Client: The site on this Streptomyces DUF6299 domain-containing protein is mostly strand, with greasy side chains beside charged and polar ones. How can a helical minibinder cover the former while still giving the latter partners?

The target: MRISARRMSLAAFSALAATTLFTAPAGATVFEHGISVRDAYVAHDGAVTLSGTYHCEQASPMGAMQIKASVAQEGGGRLSIGAEQVVCDGQERRWVANAPGAYANVHPGRATVTAELQEVRFSGLMPRSVTTVAQDARGVEVREH

The starting binder: MEEILRILDKYPDETLQIIFLLFIIAKEAKGEDREELVEMLQVILRRLEREENKDPDSPNIQFRKFILYIYLNELDADQ

Co-folded model of the target and the binder:
């Protein structure tokens, strides 16, 4: 029995699966998720753009995976922004999150950007739980564009 | 107490993400499902208006309200 998520299976409960090979089970489904913060920009009118990359190795139902991005600077508040719809097809993709300047207090300079890839489970139309499955936090230089 | 509000109380930092997912699902929904999702979004908006009265300077509250206004207007226009 060789059901293992590739690199995320620290909690694999088949403790006897001490594999000295690639941990590459035949025919098993491998779940792998990743997200990275890359850039932050602020427009002259204060509008903020955060961006980076992500991937999800297995497709989730559309709308079940989300990206939460936030930015914080000294002297400013923390602003949380939703990103575009997430596609899980195993390919690395770009995420982008935007906020109008009226709500952002972001300036050129150092900032901390956090991005979380989150799984939201639904029961019918009701969201029931949110779990972060991949995350990155990075000091970036906010650039004016 | 609306059940969506209990979920938001459990995940207060994920309010915007939940709003976005409800909107995405509502865009593809029809009939009663769409109406239920729109009502959930409206319930969240009323909660945010109450929170604004207690903390009028919160950028996160104002941004969440702005997003909800856009989403509800788009869902209304898509009829």

Consultant: Each trial tests mutations in the parent, the best binder so far. All structures and effects on binding are computed, not measured.

Client: Is predicted binding preserved, improved or reduced with alanine in place of Ile4, tryptophan in place of Tyr11, phenylalanine in place of Leu37 and methionine in place of Phe63?

Consultant: Greatly reduced, by prediction, with no reliable pose. In the parent, Phe63 lies against target Leu79, Ala99, Pro100 and Tyr103, a patch that may prefer a ring.

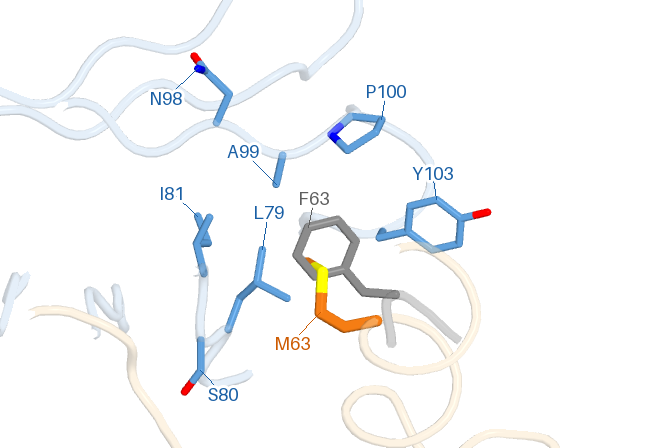
Methionine in place of Phe63, overlaid on the parent's pose near target Leu79 and Tyr103 (old side chain gray, new orange, target blue). In every panel, a dashed line is a polar contact in that particular model; the description keeps to bonds found in a majority of the models.

Client: Determine whether modelled binding rises with isoleucine in place of Glu3, phenylalanine in place of Tyr11, phenylalanine in place of Leu21 and isoleucine in place of Leu37.

Consultant: No, predicted binding plunges, and placement is uncertain. Isoleucine cannot keep Glu3's salt bridge to target Arg128, and a ring at 21 might crowd target Val120 and Phe122.

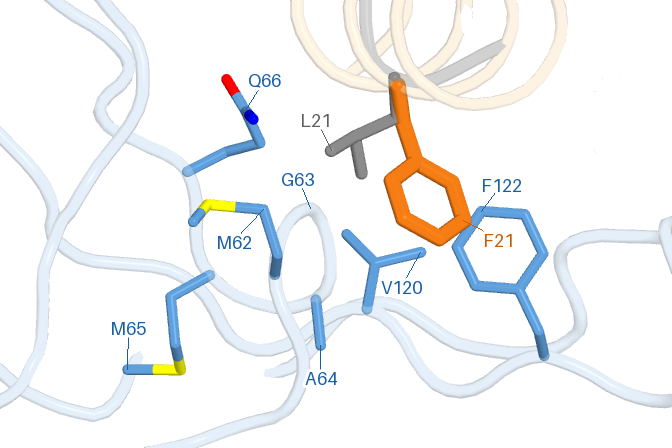
Phenylalanine in place of Leu21, overlaid on the parent's pose near target Val120 and Phe122.

Client: Is it predicted to bind worse with glutamine in place of Ile4, isoleucine in place of Tyr11, asparagine in place of Leu21 and leucine in place of Asn60?

Consultant: Yes, far worse in the model, which cannot place it confidently. Polar groups replace greasy contacts at 4 and 21, while Tyr11 and Asn60 lose side chains able to hydrogen-bond the target's backbone.

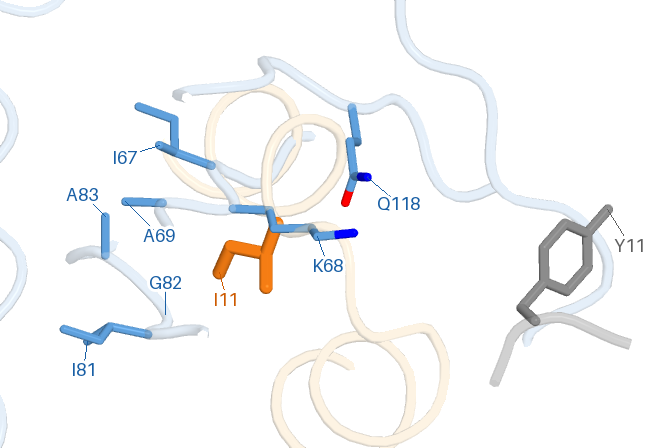
Isoleucine in place of Tyr11, overlaid on the parent's pose near target Lys68 and Ile81.

Client: True or false: computed affinity gains from tyrosine in place of Ile4, asparagine in place of Glu14, methionine in place of Asp33 and tyrosine in place of Glu36.

Consultant: False; predicted affinity drops sharply, without a dependable pose. Neutral asparagine cannot reproduce Glu14's salt bridge to target Lys68, which may contribute.

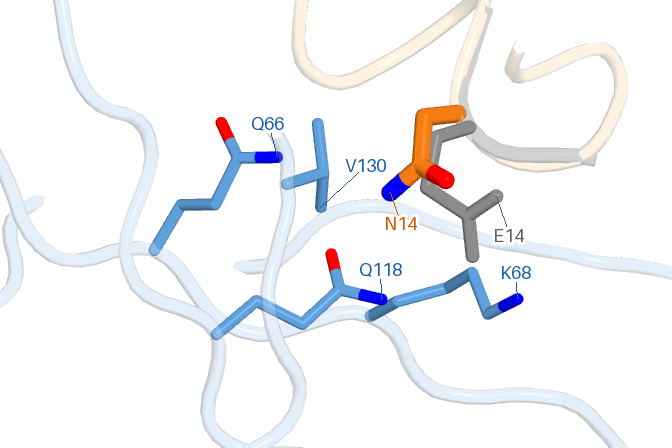
Asparagine in place of Glu14, with target Lys68 and Gln118.

Client: Would you expect valine in place of Ile7, alanine in place of Leu21, glutamine in place of Ile24 and phenylalanine in place of Arg34 to destabilise the complex?

Consultant: No, it is likely stabilised, and this becomes the parent. Val7 keeps target Pro127, Ala21 keeps target Val120 and Phe122, and binder Leu22 now reaches Pro127, though Tyr11 loses its hydrogen bond. Gln24 and Phe34 make no lasting contact. Smaller side chains may let the helices settle closer.

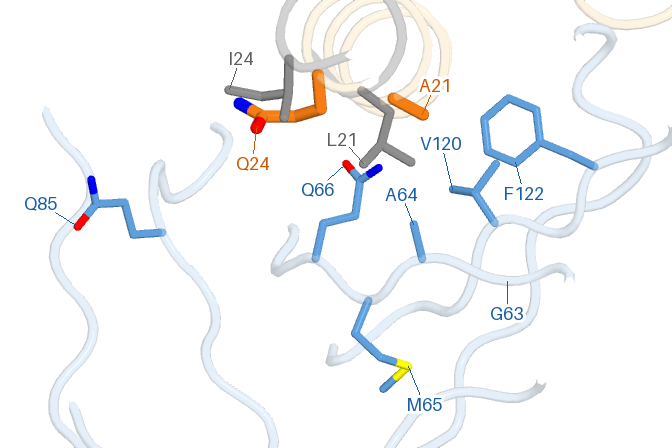
Alanine in place of Leu21 and glutamine in place of Ile24, with target Gln85, Val120 and Phe122.

Client: What happens to modelled affinity with lysine in place of Ile4, leucine in place of Gln17, serine in place of Phe20 and valine in place of Ile25?

Consultant: Predicted affinity falls. Lys4 loses target Pro127, Leu17 lacks the former hydrogen bond to target Gln66, and Ser20 only grazes that residue. Val25 still meets target Phe122.

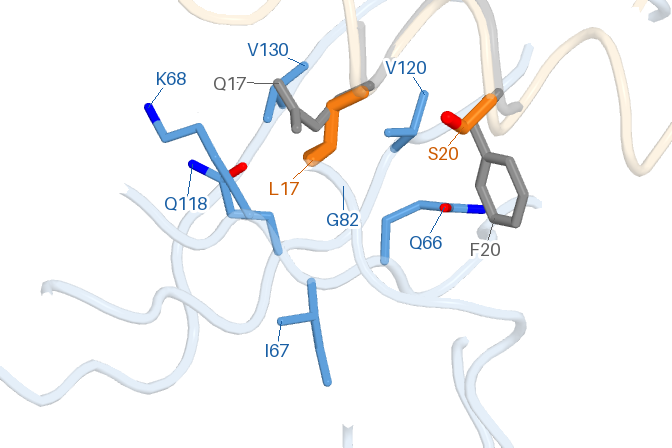
Leucine in place of Gln17 and serine in place of Phe20, with target Gln66 and Lys68.

Client: Is predicted binding preserved, improved or reduced with leucine in place of Glu14, arginine in place of Glu36, tyrosine in place of Asn60 and tryptophan in place of Phe63?

Consultant: Sharply reduced, as modelled. Leu14 gives up the salt bridge to target Lys68 and the hydrogen bond to Gln118. Tyr60 loses the bonds to the target's Arg78 and Ser80 backbone, and Trp63 misses Leu79. Extra hydrophobic bulk seems a poor substitute for polar pairing.

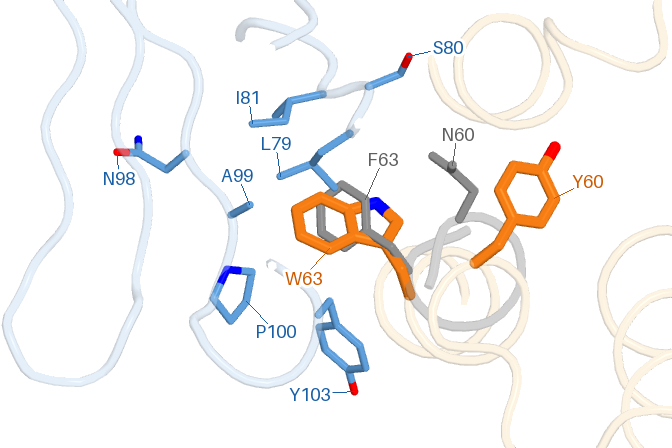
Tryptophan in place of Phe63 and tyrosine in place of Asn60, with target Leu79, Ser80 and Tyr103.

Client: Determine whether computed binding rises with phenylalanine in place of Ile4, glutamine in place of Asp13, tyrosine in place of Glu14 and histidine in place of Gln17.

Consultant: No, predicted binding falls steeply, with no trustworthy pose. Rings may fit badly at 14 and 17, beside target Lys68, and the acid that paired with it is gone.

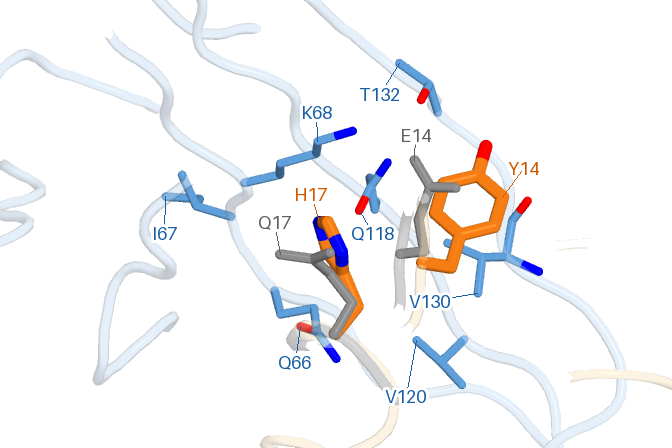
Histidine in place of Gln17 and tyrosine in place of Glu14, overlaid on the parent's pose near target Gln66 and Lys68.

Client: Is it expected to bind worse with aspartate in place of Glu3, tryptophan in place of Val7, methionine in place of Gln62 and leucine in place of Phe66?

Consultant: Yes, much worse by prediction, and the pose is unresolved. Tryptophan may be too large against target Pro127, and leucine removes the ring that rests on target Pro100 and Tyr103.

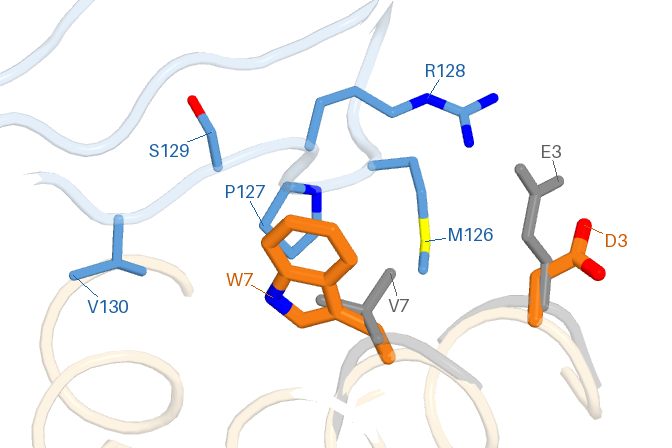
Tryptophan in place of Val7 and aspartate in place of Glu3, with target Pro127 and Arg128.

Client: True or false: predicted affinity gains from aspartate in place of Tyr11, tyrosine in place of Phe20, tryptophan in place of Phe63 and leucine in place of Tyr71.

Consultant: False; computed affinity collapses, with no clear placement. A short acid is an unlikely replacement for Tyr11's ring against target Ser129 and Val130.

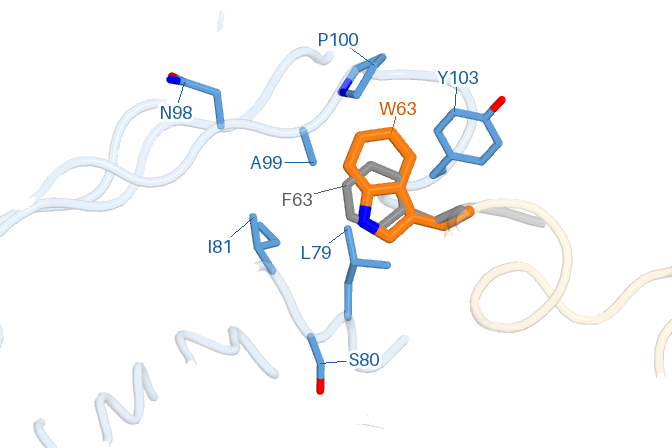
Tryptophan in place of Phe63, overlaid on the parent's pose near target Ile81 and Tyr103.

Client: Would you expect isoleucine in place of Glu3, aspartate in place of Tyr11, phenylalanine in place of Leu37 and tryptophan in place of Phe66 to destabilise the complex?

Consultant: Yes, likely severely, and no firm pose emerges. Besides the lost acid at 3 and ring at 11, larger side chains might crowd target Leu125 and Tyr103.

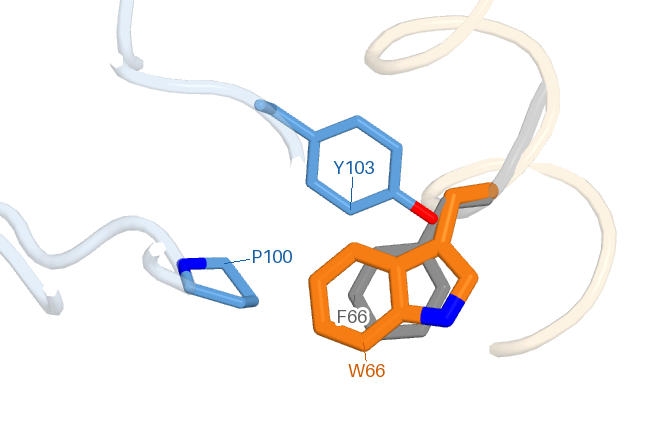
Tryptophan in place of Phe66, overlaid on the parent's pose near target Pro100 and Tyr103.

Client: What happens to computed affinity with aspartate in place of Glu14, arginine in place of Leu22, valine in place of Leu37 and glycine in place of Pro59?

Consultant: Predicted affinity plummets, leaving the pose in doubt. Aspartate keeps the charge at 14, whereas arginine introduces one where Leu22 touches nonpolar target Pro127, a plausible mismatch.

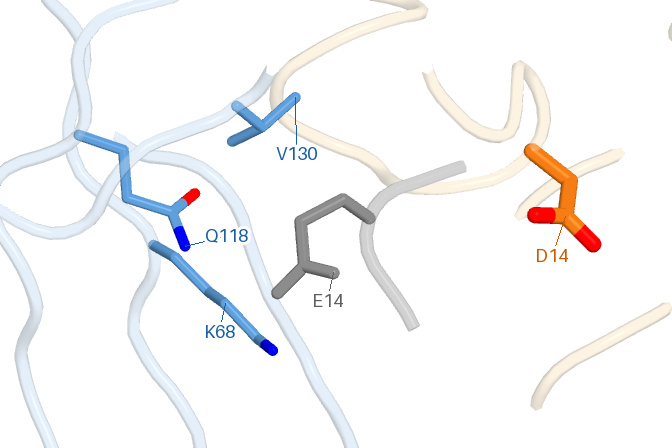
Aspartate in place of Glu14, overlaid on the parent's pose near target Lys68 and Gln118.

Client: Is modelled binding preserved, improved or reduced with aspartate in place of Glu14, serine in place of Gln17, alanine in place of Phe20 and lysine in place of Pro59?

Consultant: Improved, by prediction, making this the parent. Asp14 keeps target Lys68 and Gln118 and no longer sits close to the like-charged Glu116. Ser17 hydrogen-bonds to Gln118, while Ala20 hardly touches the target. Lys59 bonds to the target's Ala102 backbone and lies against Tyr103, which proline only brushed. The credit cannot be divided, but Asp14 alone seems not to explain the previous trial's collapse.

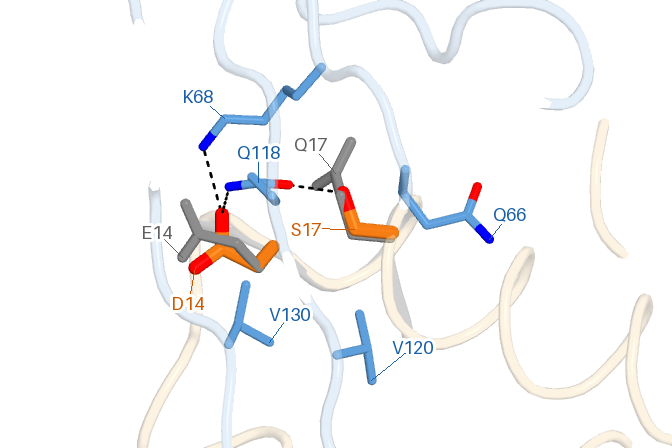
Serine in place of Gln17 and aspartate in place of Glu14, with the old binder overlaid on the new pose near target Lys68 and Gln118.

Client: Determine whether modelled binding rises with threonine in place of Glu3, valine in place of Ile4, valine in place of Ile25 and lysine in place of Glu74.

Consultant: No, predicted binding stays flat, so the parent stands. Both valines keep their hydrophobic partners, and Lys74 makes no stable contact. Thr3 loses the salt bridge to target Arg128, which therefore looks dispensable.

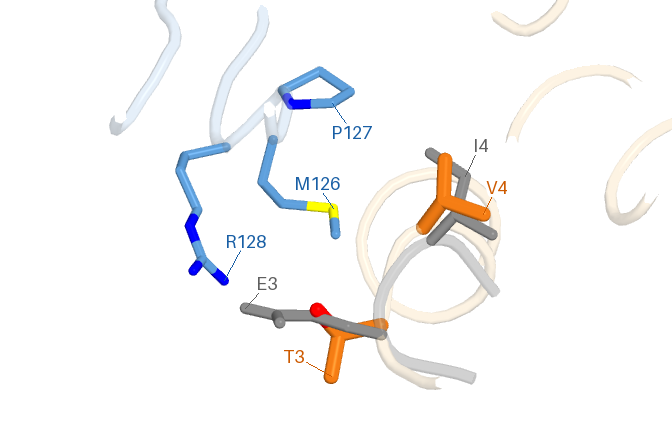
Valine in place of Ile4 and threonine in place of Glu3, with target Met126, Pro127 and Arg128.

Client: Is it predicted to bind worse with methionine in place of Val7, tryptophan in place of Ile25, tyrosine in place of Asn60 and methionine in place of Phe63?

Consultant: Yes, worse in the model. Met7 and Trp25 touch more of the target, but Tyr60 loses its backbone partners and Met63 loses target Leu79, Ile81 and Pro100. Those losses probably outweigh the gains.

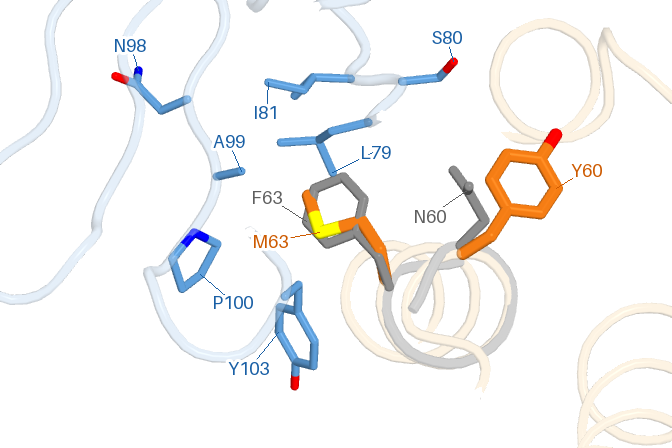
Methionine in place of Phe63 and tyrosine in place of Asn60, with target Leu79, Ile81 and Pro100.

Client: True or false: computed affinity gains from valine in place of Ile4, isoleucine in place of Leu22, tyrosine in place of Phe63 and lysine in place of Asn73.

Consultant: False; predicted affinity stays level, and the parent remains. Tyr63 keeps the ring's contacts and bonds to the target's Asn98 backbone, while Ile22 adds target Phe122. The contacts don't explain the lack of gain.

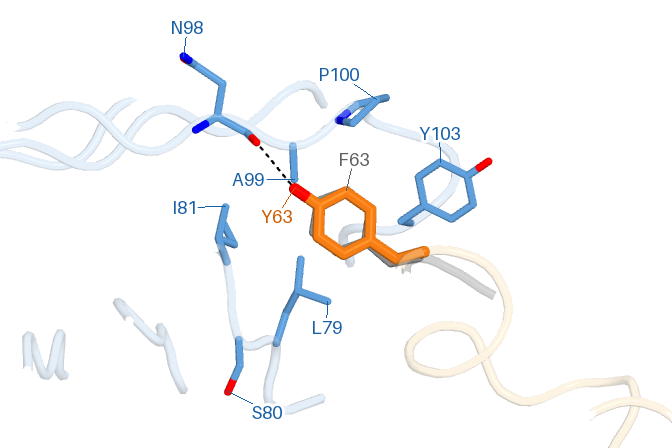
Tyrosine in place of Phe63, with target Asn98, Pro100 and Tyr103.

Client: Would you expect methionine in place of Leu16, valine in place of Leu22, valine in place of Leu37 and tyrosine in place of Phe63 to destabilise the complex?

Consultant: No, stability likely stays the same, and the parent is kept. Met16 loses target Ile81, but Val22 holds Pro127, Val37 holds Leu125 and Tyr63 again bonds to Asn98. Modest hydrophobic swaps appear tolerated.

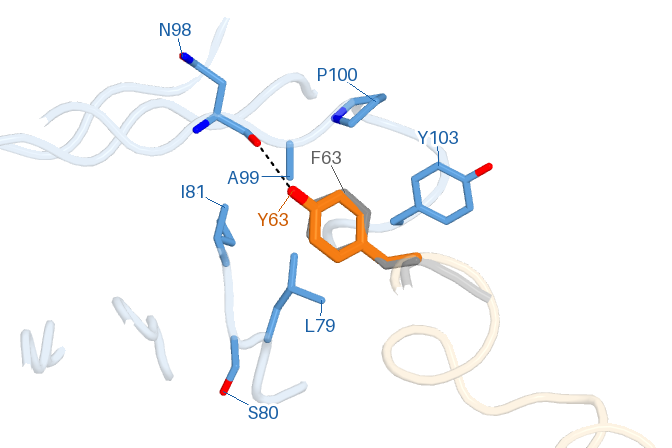
Tyrosine in place of Phe63, with target Ile81, Asn98 and Tyr103.

Client: What happens to modelled affinity with aspartate in place of Tyr11, proline in place of Leu22, tyrosine in place of Phe63 and arginine in place of Glu74?

Consultant: Predicted affinity falls heavily. Asp11 leaves target Ser129 and Val130 for a salt bridge with Lys68. Pro22 loses target Pro127 and may distort its own helix. Tyr63 was tolerated before, so those two are likelier causes.

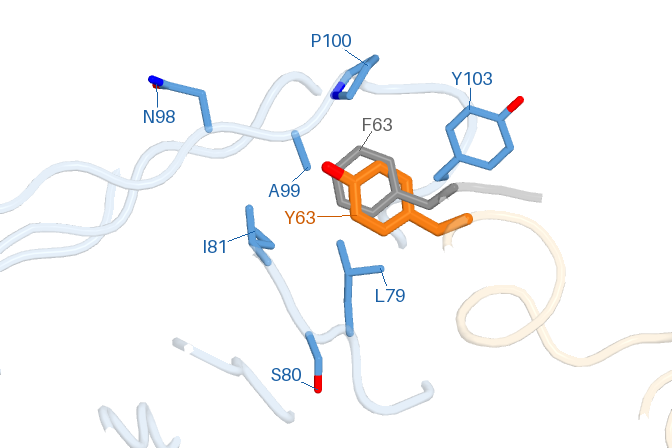
Tyrosine in place of Phe63, with target Leu79, Pro100 and Tyr103.

Client: Which design comes out best?

Consultant: The one from trial 13, carrying Val7, Asp14, Ser17, Ala20, Ala21, Gln24, Phe34 and Lys59. It has a confidently modelled interface and is predicted to bind far better than the start.

Its sequence: MEEILRVLDKYPDDTLSIIAALFQIAKEAKGEDFEELVEMLQVILRRLEREENKDPDSKNIQFRKFILYIYLNELDADQ

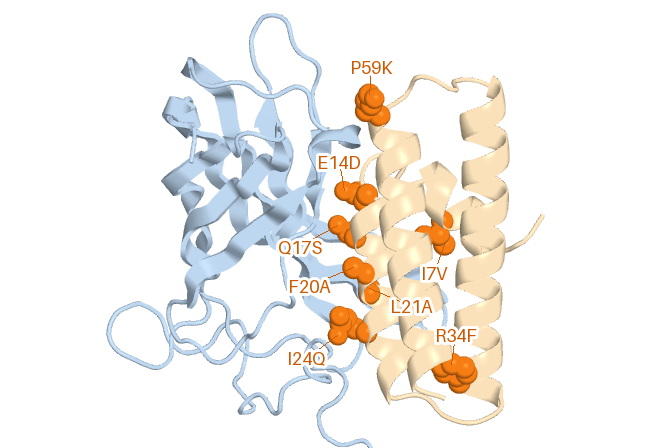
The final complex, target pale blue and binder pale orange, with side chains that differ from the start as orange spheres.

Client: So what does this target want?

Consultant: The predictions favor modest aliphatic side chains at binder positions 4, 7, 21, 22, 25 and 37, covering the target's hydrophobic residues from Val120 to Pro127. They favor an acid at 14 for target Lys68, a small hydrogen-bonding residue at 17 for Gln118, and Tyr11 against Val130. Across the site, binder Lys59 and Asn60 bond to the target's backbone, while phenylalanine or tyrosine at 63, alongside Phe66, covers target Pro100 and Tyr103.

Avoid replacing Tyr11 or Asn60, neutralising 14, putting charge or proline at 22, or using tryptophan or methionine at 63. Each appears only in variants predicted to bind worse, though always alongside other mutations.